Our starting design was an antibody Fv, modelled against a TfoX N-terminal domain-containing protein from Actinomycetes. Its heavy chain (HC) lay along a target helix and neighbouring loops, with the light chain (LC) on the adjoining surface.

Target: MTAPDSDARALLASRIRALLTTQPNVRERTMFGGVSFMVDERMAVAAGRDGDLLVRTNPDDYQAHLERGAVQAEMGNNRPMGRGWLKVPAAALASESELGFWLEIGLQSGSLRD

Starting design: VH: EVKLEESGGGLVQPGGSMKLSCAASGFPFDAVAIDWVRQSPEKGLEWVAEIEPPDVSGAIHYAESVKGRFTVSRDDSKSSVYLQMNSLRAEDTGIYYCSGVLSKYWGQGTLVTVSA VL: QVVLTQSPGIMSASPGEKVTITCSASSSVGRIYWFQQKPGTSPKLWIYSTSNLVSGVPARFRGSGSGTSYSLTISRMEAEDAATYYCQQLSSYPKTFGGGTKLEIK

Backbone model:
């Protein structure tokens, strides 16, 4: 659980960092259980322990994103985070263009409030 | 201060071979996919190939028009991507670009002319 | 493979006119990327993921669309906007570009 999960999180974080090198107002923070990428001090996306991506989303788009392959984001043991948040499984992030799509969703939604 | 620079273009006869290079700097090269894209007056912009970093997936994709003739590779220790082009045809003539970081950055291009 | 058809192929506009360039996909793509290219230069990413302006792109540009129908709009044409515009889809392999729209200033 430790080394492989830590490697997957670190790899995803490095991919996010690389793709966001020129985005203004994005800051990286190490936060509870992951590496978070902040827009104007609000979390837009985070690299999770298993290489899953946590993504802030406009609640109006939540259902459409589930249909695209995101899943409900959870905290702790099955505690939903609400319709402003999605988890994208690591398997859905293998291609750079798919990772880029979800990053763009999170960046566009980073100024929104839950 | 992201930079991509293509090199290796020139004049080649049909059926010949040529190897293009793309040198990159200013971003974490080992975390970024690199694409080859070419441009001609007849076809405009045409995607040619993509190579993912090996630690991500190592996936390689080609346009159907070049599959079997072109090979893309990367050397992350030199921050470079290569395009080996074999069995060249007149329709392969064009300016060849590399691009990266979700198509944000492009090199200046290198001209490949395939002519008898 | 997804074919992107841009319309018109070439057009002219006077300063201050509204310009609309379209990009139609042969199947649903979910999102489109737009590039601007001026003679002698490389393409520049201009609008990403359908509607988001790259930093530094003037606010008079707008991207919109969904499914198979997408557009780039300039609310008020400026001389500096004269260029060739390309759309691209990244949703499926092979990645494909539209044929381009050459926009000229009158």
């Amino acid at each position: 659980m430790t080394a492989p999960d830590s490697d997957a999180r670190a790899l995803l974080a490095s991919r996010i960092r690389a793709l966001l090198t020129t985005q203004p107002n994005v800051r990286e923070r190490t936060m509870f259980g992951g590496v978070s990428f902040m827009v104007d001090e609000r979390m837009a996306v985070a690299a999770g322990r298993d290489g899953d991506l946590l993504v802030r989303t406009n609640p109006d788009d939540y259902q459409a994103h589930l249909e695209r392959g995101a899943v409900q984001a959870e905290m702790g043991n099955n505690r939903p985070m609400g319709r402003g948040w999605l988890k994208v499984p690591a398997a859905a992030l293998a291609s750079e263009s798919e990772l880029g799509f979800w990053l763009e969703i999170g960046l566009q939604s980073g100024s929104l409030r839950d | 201060e992201v930079k991509l620079e293509e090199s290796g273009g020139g004049l080649v006869q049909p059926g010949g071979s040529m190897k293009l290079s793309c040198a990159a700097s200013g971003f974490p090269f080992d975390a970024v996919a690199i694409d080859w894209v070419r441009q001609s007056p007849e076809k405009g912009l045409e995607w040619v190939a993509e190579i993912e970093p090996p630690d991500v997936s190592g996936a390689i994709h080609y346009a159907e028009s070049v599959k079997g003739r072109f090979t893309v590779s990367r050397d992350d220790s030199k921050s470079s991507v290569y395009l080996q082009m074999n069995s060249l045809r007149a329709e392969d003539t064009g300016i060849y670009y590399c691009s990266g970081v979700l198509s944000k950055y492009w090199g200046q291009g290198t001209l490949v002319t395939v002519s008898a | 493979q997804v074919v992107l058809t841009q319309s018109p192929g070439i057009m002219s506009a006077s300063p201050g006119e509204k310009v609309t360039i379209t990009c139609s996909a042969s199947s649903s793509v979910g999102r489109i990327y737009w590039f601007q290219q001026k003679p002698g230069t490389s393409p520049k990413l201009w609008i990403y993921s359908t509607s988001n302006l790259v930093s530094g792109v003037p606010a008079r540009f707008r991207g919109s669309g969904s499914g198979t129908s997408y557009s780039l709009t300039i609310s008020r044409m400026e001389a500096e906007d004269a260029a060739t515009y390309y759309c691209q889809q990244l949703s499926s392999y092979p990645k494909t570009f539209g044929g381009g729209t050459k926009l000229e200033i009158k």

Numbering runs sequentially along each chain, and residues without HC or LC belong to the target. HC V101 and HC L102 packed on L19, while HC A33 and HC E52 hydrogen-bonded to E96. LC Y33 and LC S49 bonded to E104, and LC R31 sat near the like-charged R68. Every structure and outcome here came from computation, with nothing measured at the bench.

We began with HC D30→S, at a CDR-H1 position with no steady target contact. The predicted interaction benefited, and this variant became the incumbent. Serine made no steady contact either, and LC S49 lost its bond to E104, so the contacts did not explain the gain.

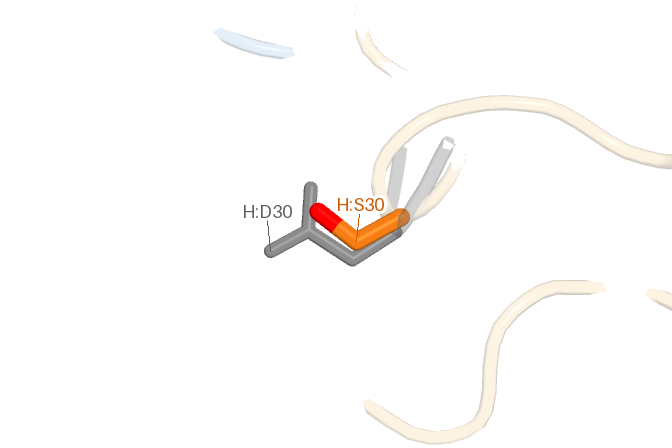
HC D30→S, with the old side chain gray and the new one orange; target residues, blue in these close-ups, are too distant to appear. Throughout, dashed lines are the polar contacts of just the one model drawn; a bond that most other predictions lack is treated as absent in the text.

Next came HC D55→G, HC S57→F, LC R31→D and LC Y48→F. The HC residues had grazed L11 and A94, respectively. LC R31 had bonded to the S97 backbone and packed on F101, and LC Y48 had packed on E104. We expected far weaker binding than the incumbent's. No reliable pose emerged, and no single swap could be blamed.

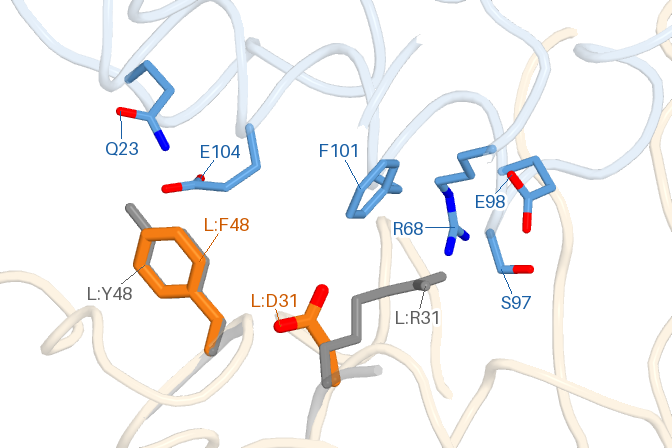
LC R31→D and LC Y48→F on the incumbent's pose, near R68, S97, F101 and E104.

Another variant combined HC D55→E, HC L102→R, LC Y48→N and LC Y93→H. The leucine had packed on L19, E96 and G100, while the others had brushed L11, packed on E104 and brushed S95, respectively. The prediction was sharply down. HC R102 gained a salt bridge to E104 but left E96, and LC N48 held no steady contact. Charge may have suited the leucine's partly greasy site poorly, though that swap was not isolated.

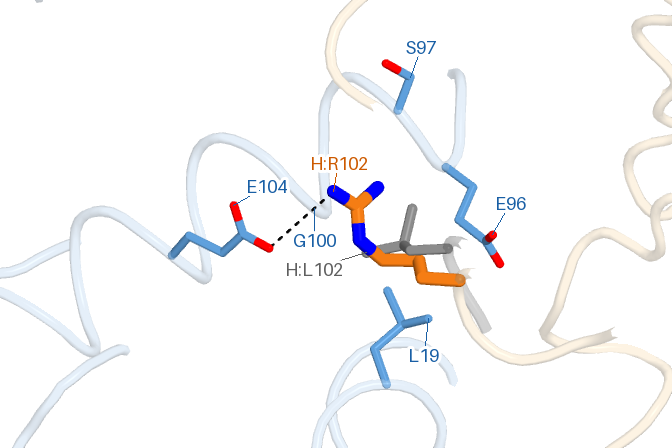
HC L102→R amid L19, E96, G100 and E104.

HC P28→I replaced a proline that rested on A18. Carrying it, the modelled complex appeared far less stable and had no dependable pose. Isoleucine may have been too bulky for this spot.

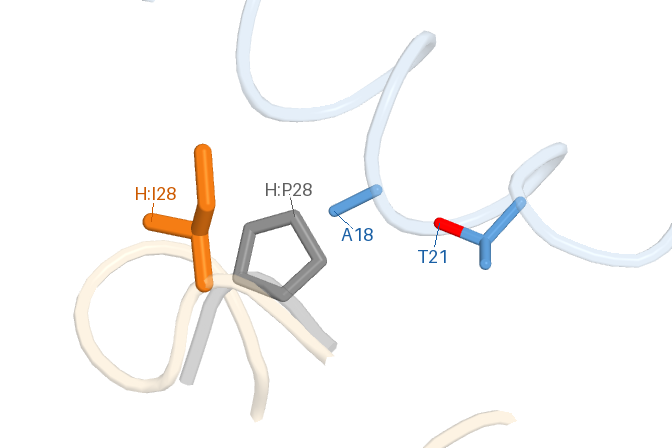
HC P28→I on the incumbent's pose, beside A18 and T21.

HC P28→T changed that same proline against A18. This swap left predicted binding about as it was, and the proline stayed. Threonine made no steady contact, suggesting that the proline's packing was dispensable.

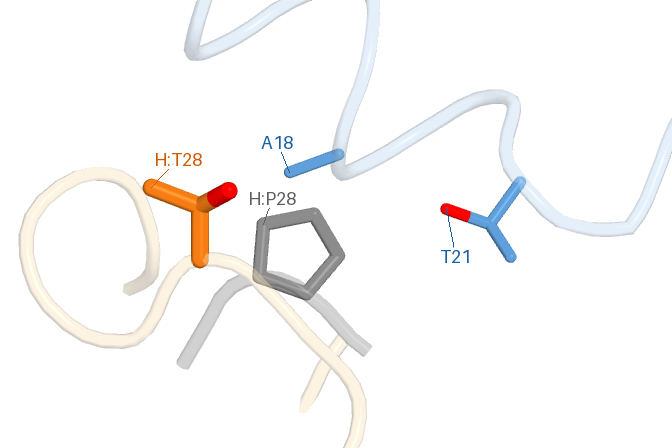
HC P28→T beside A18 and T21.

HC V101→F enlarged a CDR-H3 residue packed on L19. The predicted interaction suffered badly, and the placement became uncertain. Both residues are hydrophobic, so the ring probably needed more room than the helix allowed.

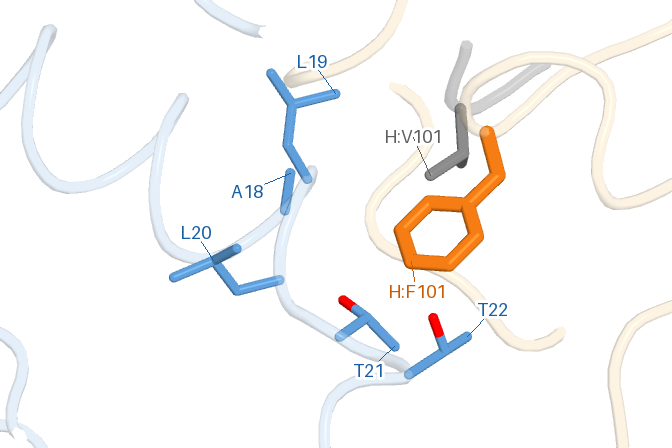
HC V101→F on the incumbent's pose, near A18, L19 and T22.

HC A33→V altered a residue that packed on E96 and bonded to it through its own backbone. We expected much weaker binding. There was no trustworthy pose to inspect, but a larger side chain could have pushed E96 out of reach of that backbone.

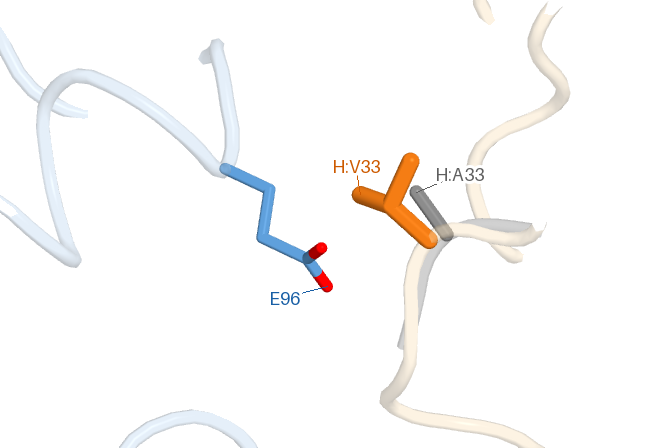
HC A33→V on the incumbent's pose, next to E96.

HC A31→D put an acid where alanine had lightly touched S14, R15, A18 and E96. The computed call was steeply down, with no settled pose. R15 might have offered a partner, but the cost of enclosing a charge, with E96 nearby, perhaps outweighed that.

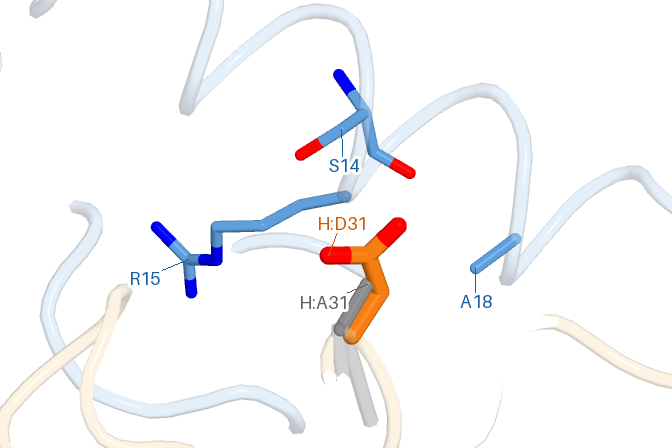
HC A31→D on the incumbent's pose, facing S14, R15 and A18.

LC G30→D added an acid in CDR-L1, where glycine had no steady contact. With it, the modelled complex appeared far more stable, and we had a new incumbent. The aspartate formed a salt bridge with R68 and packed on F101, while LC R31 gained a bond to S97. The acid probably helped by pairing with R68 and easing its repulsion of LC R31.

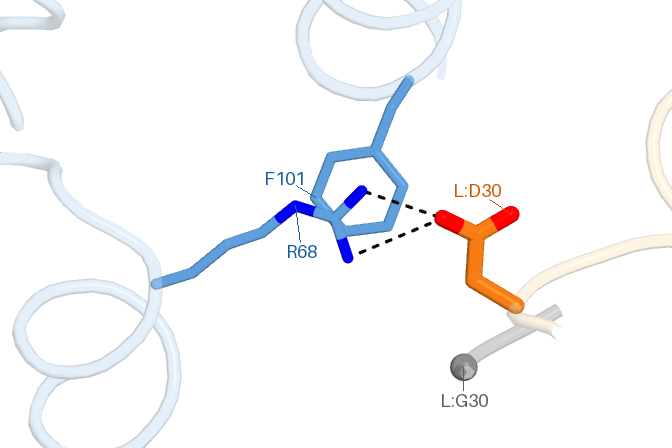
LC G30→D with R68 and F101.

We then saw HC V32→I, HC Y105→W, LC S49→T and LC L90→Y together. HC V32 had skimmed A18 and E96, and HC Y105 had skimmed T21. LC S49 had packed on E104, and LC L90 had packed on and backbone-bonded to S97. The set greatly weakened predicted binding and left the pose unresolved. Every swap added bulk, so crowding was plausible, though we could not locate it.

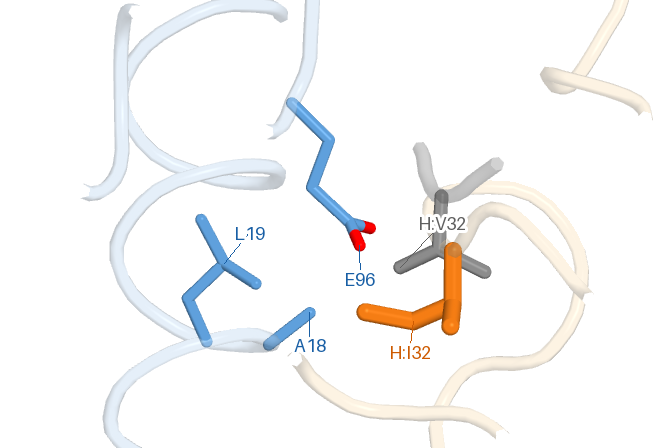
HC V32→I near A18, L19 and E96.

The next variant carried HC P28→A, HC P53→I, HC D55→A and HC K104→A. In that order, the old residues had packed on A18, made no steady contact, grazed L11 and packed on T22. The predicted interaction benefited, and the whole set entered the incumbent. HC I53 now packed on R15 and HC A55 on L11, while the other new alanines only brushed their neighbours. Nonpolar contact with leucine and the arginine's hydrocarbon stem may have helped, but no swap earned individual credit.

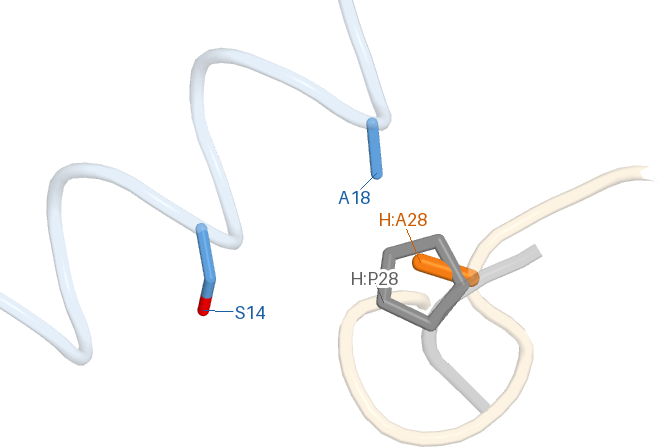
HC P28→A beside S14 and A18.

HC V56→P changed a CDR-H2 residue nestled against L11, R15 and A94. We expected binding on par with the incumbent's, and valine stayed. Proline kept R15 and A94 but lost L11, while HC E52 picked up S95 and HC S57 picked up A94. Gains and losses may have roughly cancelled.

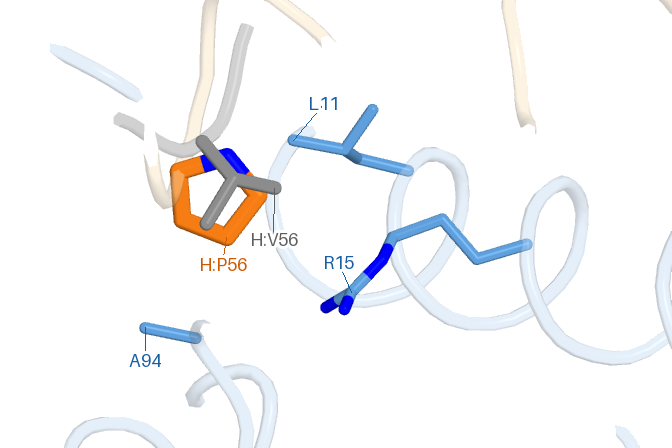
HC V56→P among L11, R15 and A94.

LC Y33→M removed a hydroxyl that bonded to E104. The prediction was essentially flat, and tyrosine was retained. Methionine found no steady contact, so that bond seemed expendable, perhaps because other LC residues also engaged E104.

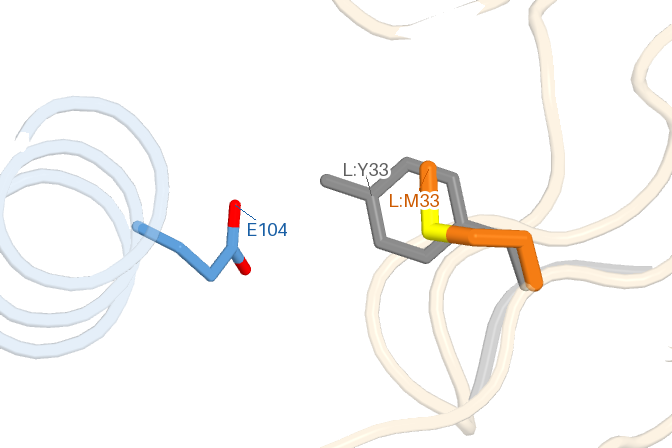
LC Y33→M near E104.

HC A33→K returned to the alanine that packed on and backbone-bonded to E96. The modelled complex appeared much less stable, and no convincing pose was found. Lysine offered a complementary charge yet fared like valine, which pointed to a shortage of space.

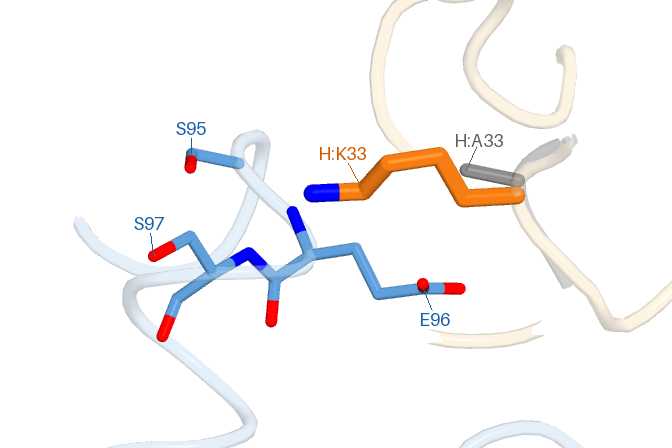
HC A33→K on the incumbent's pose, by S95, E96 and S97.

Another set comprised HC I53→V, HC V56→R, HC V101→I and LC L90→K. Between them, the old HC residues had covered L11, R15, A94 and L19, while LC L90 had held S97. These swaps severely weakened predicted binding, leaving no clear pose. An arginine beside R15 was one suspect, but the other swaps could also have contributed.

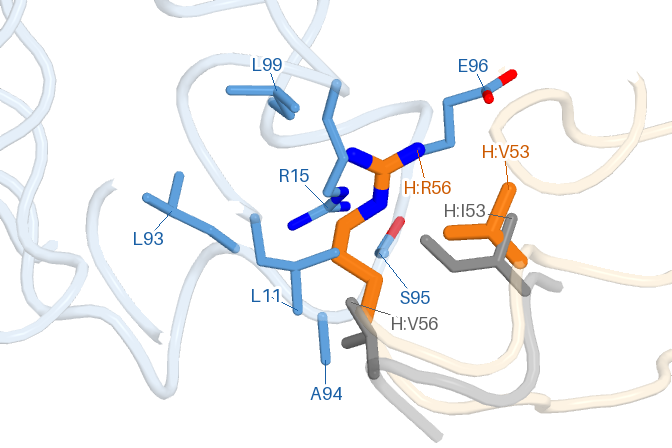
HC V56→R and HC I53→V on the incumbent's pose, near L11, R15 and A94.

Then came HC A55→V, HC Y105→H, LC D30→T and LC R31→Q. The HC residues had packed on L11 and T22, respectively. LC D30 had paired with R68, and LC R31 by now paired with E104 as well as bonding to S97. The predicted interaction suffered heavily. HC V55 kept L11, but HC H105 only grazed T22, and both salt bridges and that S97 bond vanished. Losing the charge pairs was the likeliest cause, though it was not tested alone.

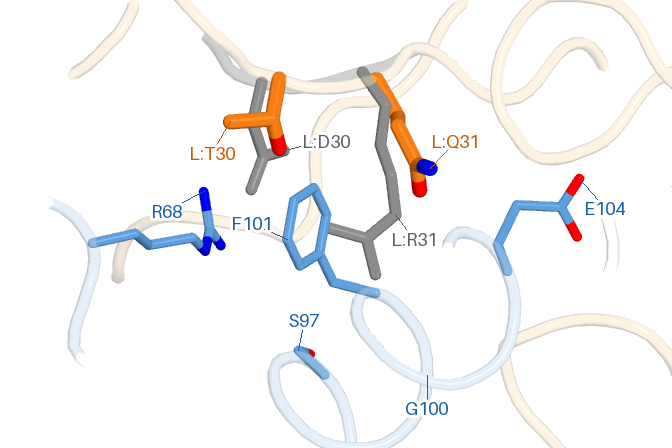
LC R31→Q and LC D30→T near R68, S97, F101 and E104.

The best design overall thus carried HC P28→A, HC D30→S, HC P53→I, HC D55→A, HC K104→A and LC G30→D. It had a confidently modelled interface and far better predicted binding than the start.

Final design: VH: EVKLEESGGGLVQPGGSMKLSCAASGFAFSAVAIDWVRQSPEKGLEWVAEIEIPAVSGAIHYAESVKGRFTVSRDDSKSSVYLQMNSLRAEDTGIYYCSGVLSAYWGQGTLVTVSA VL: QVVLTQSPGIMSASPGEKVTITCSASSSVDRIYWFQQKPGTSPKLWIYSTSNLVSGVPARFRGSGSGTSYSLTISRMEAEDAATYYCQQLSSYPKTFGGGTKLEIK

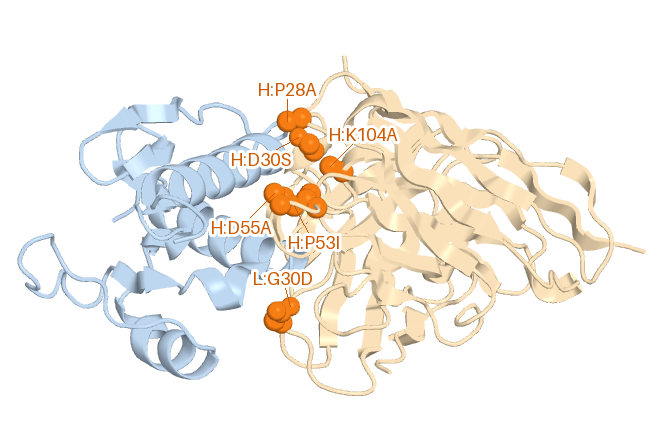
The whole final complex, with the target pale blue, the binder pale orange and side chains that differ from the start as orange spheres.

So what did this target want? The predictions favored, most clearly, an acid at LC 30 facing R68, alongside LC R31 reaching S97 and E104. They favored modest nonpolar side chains at HC 53, 55 and 56 over L11 and R15, with valine at HC 101 and leucine at HC 102 against L19, though much of that evidence came from grouped swaps. E96 was best served by alanine at HC 33 with its backbone bond intact. The proline at HC 28 and the tyrosine at LC 33 were negotiable. The predictions argued against larger residues at HC 33 and HC 101, isoleucine at HC 28 and an acid at HC 31. An opposite charge nearby was not enough on its own, apparently because the new side chain also needed room to fit.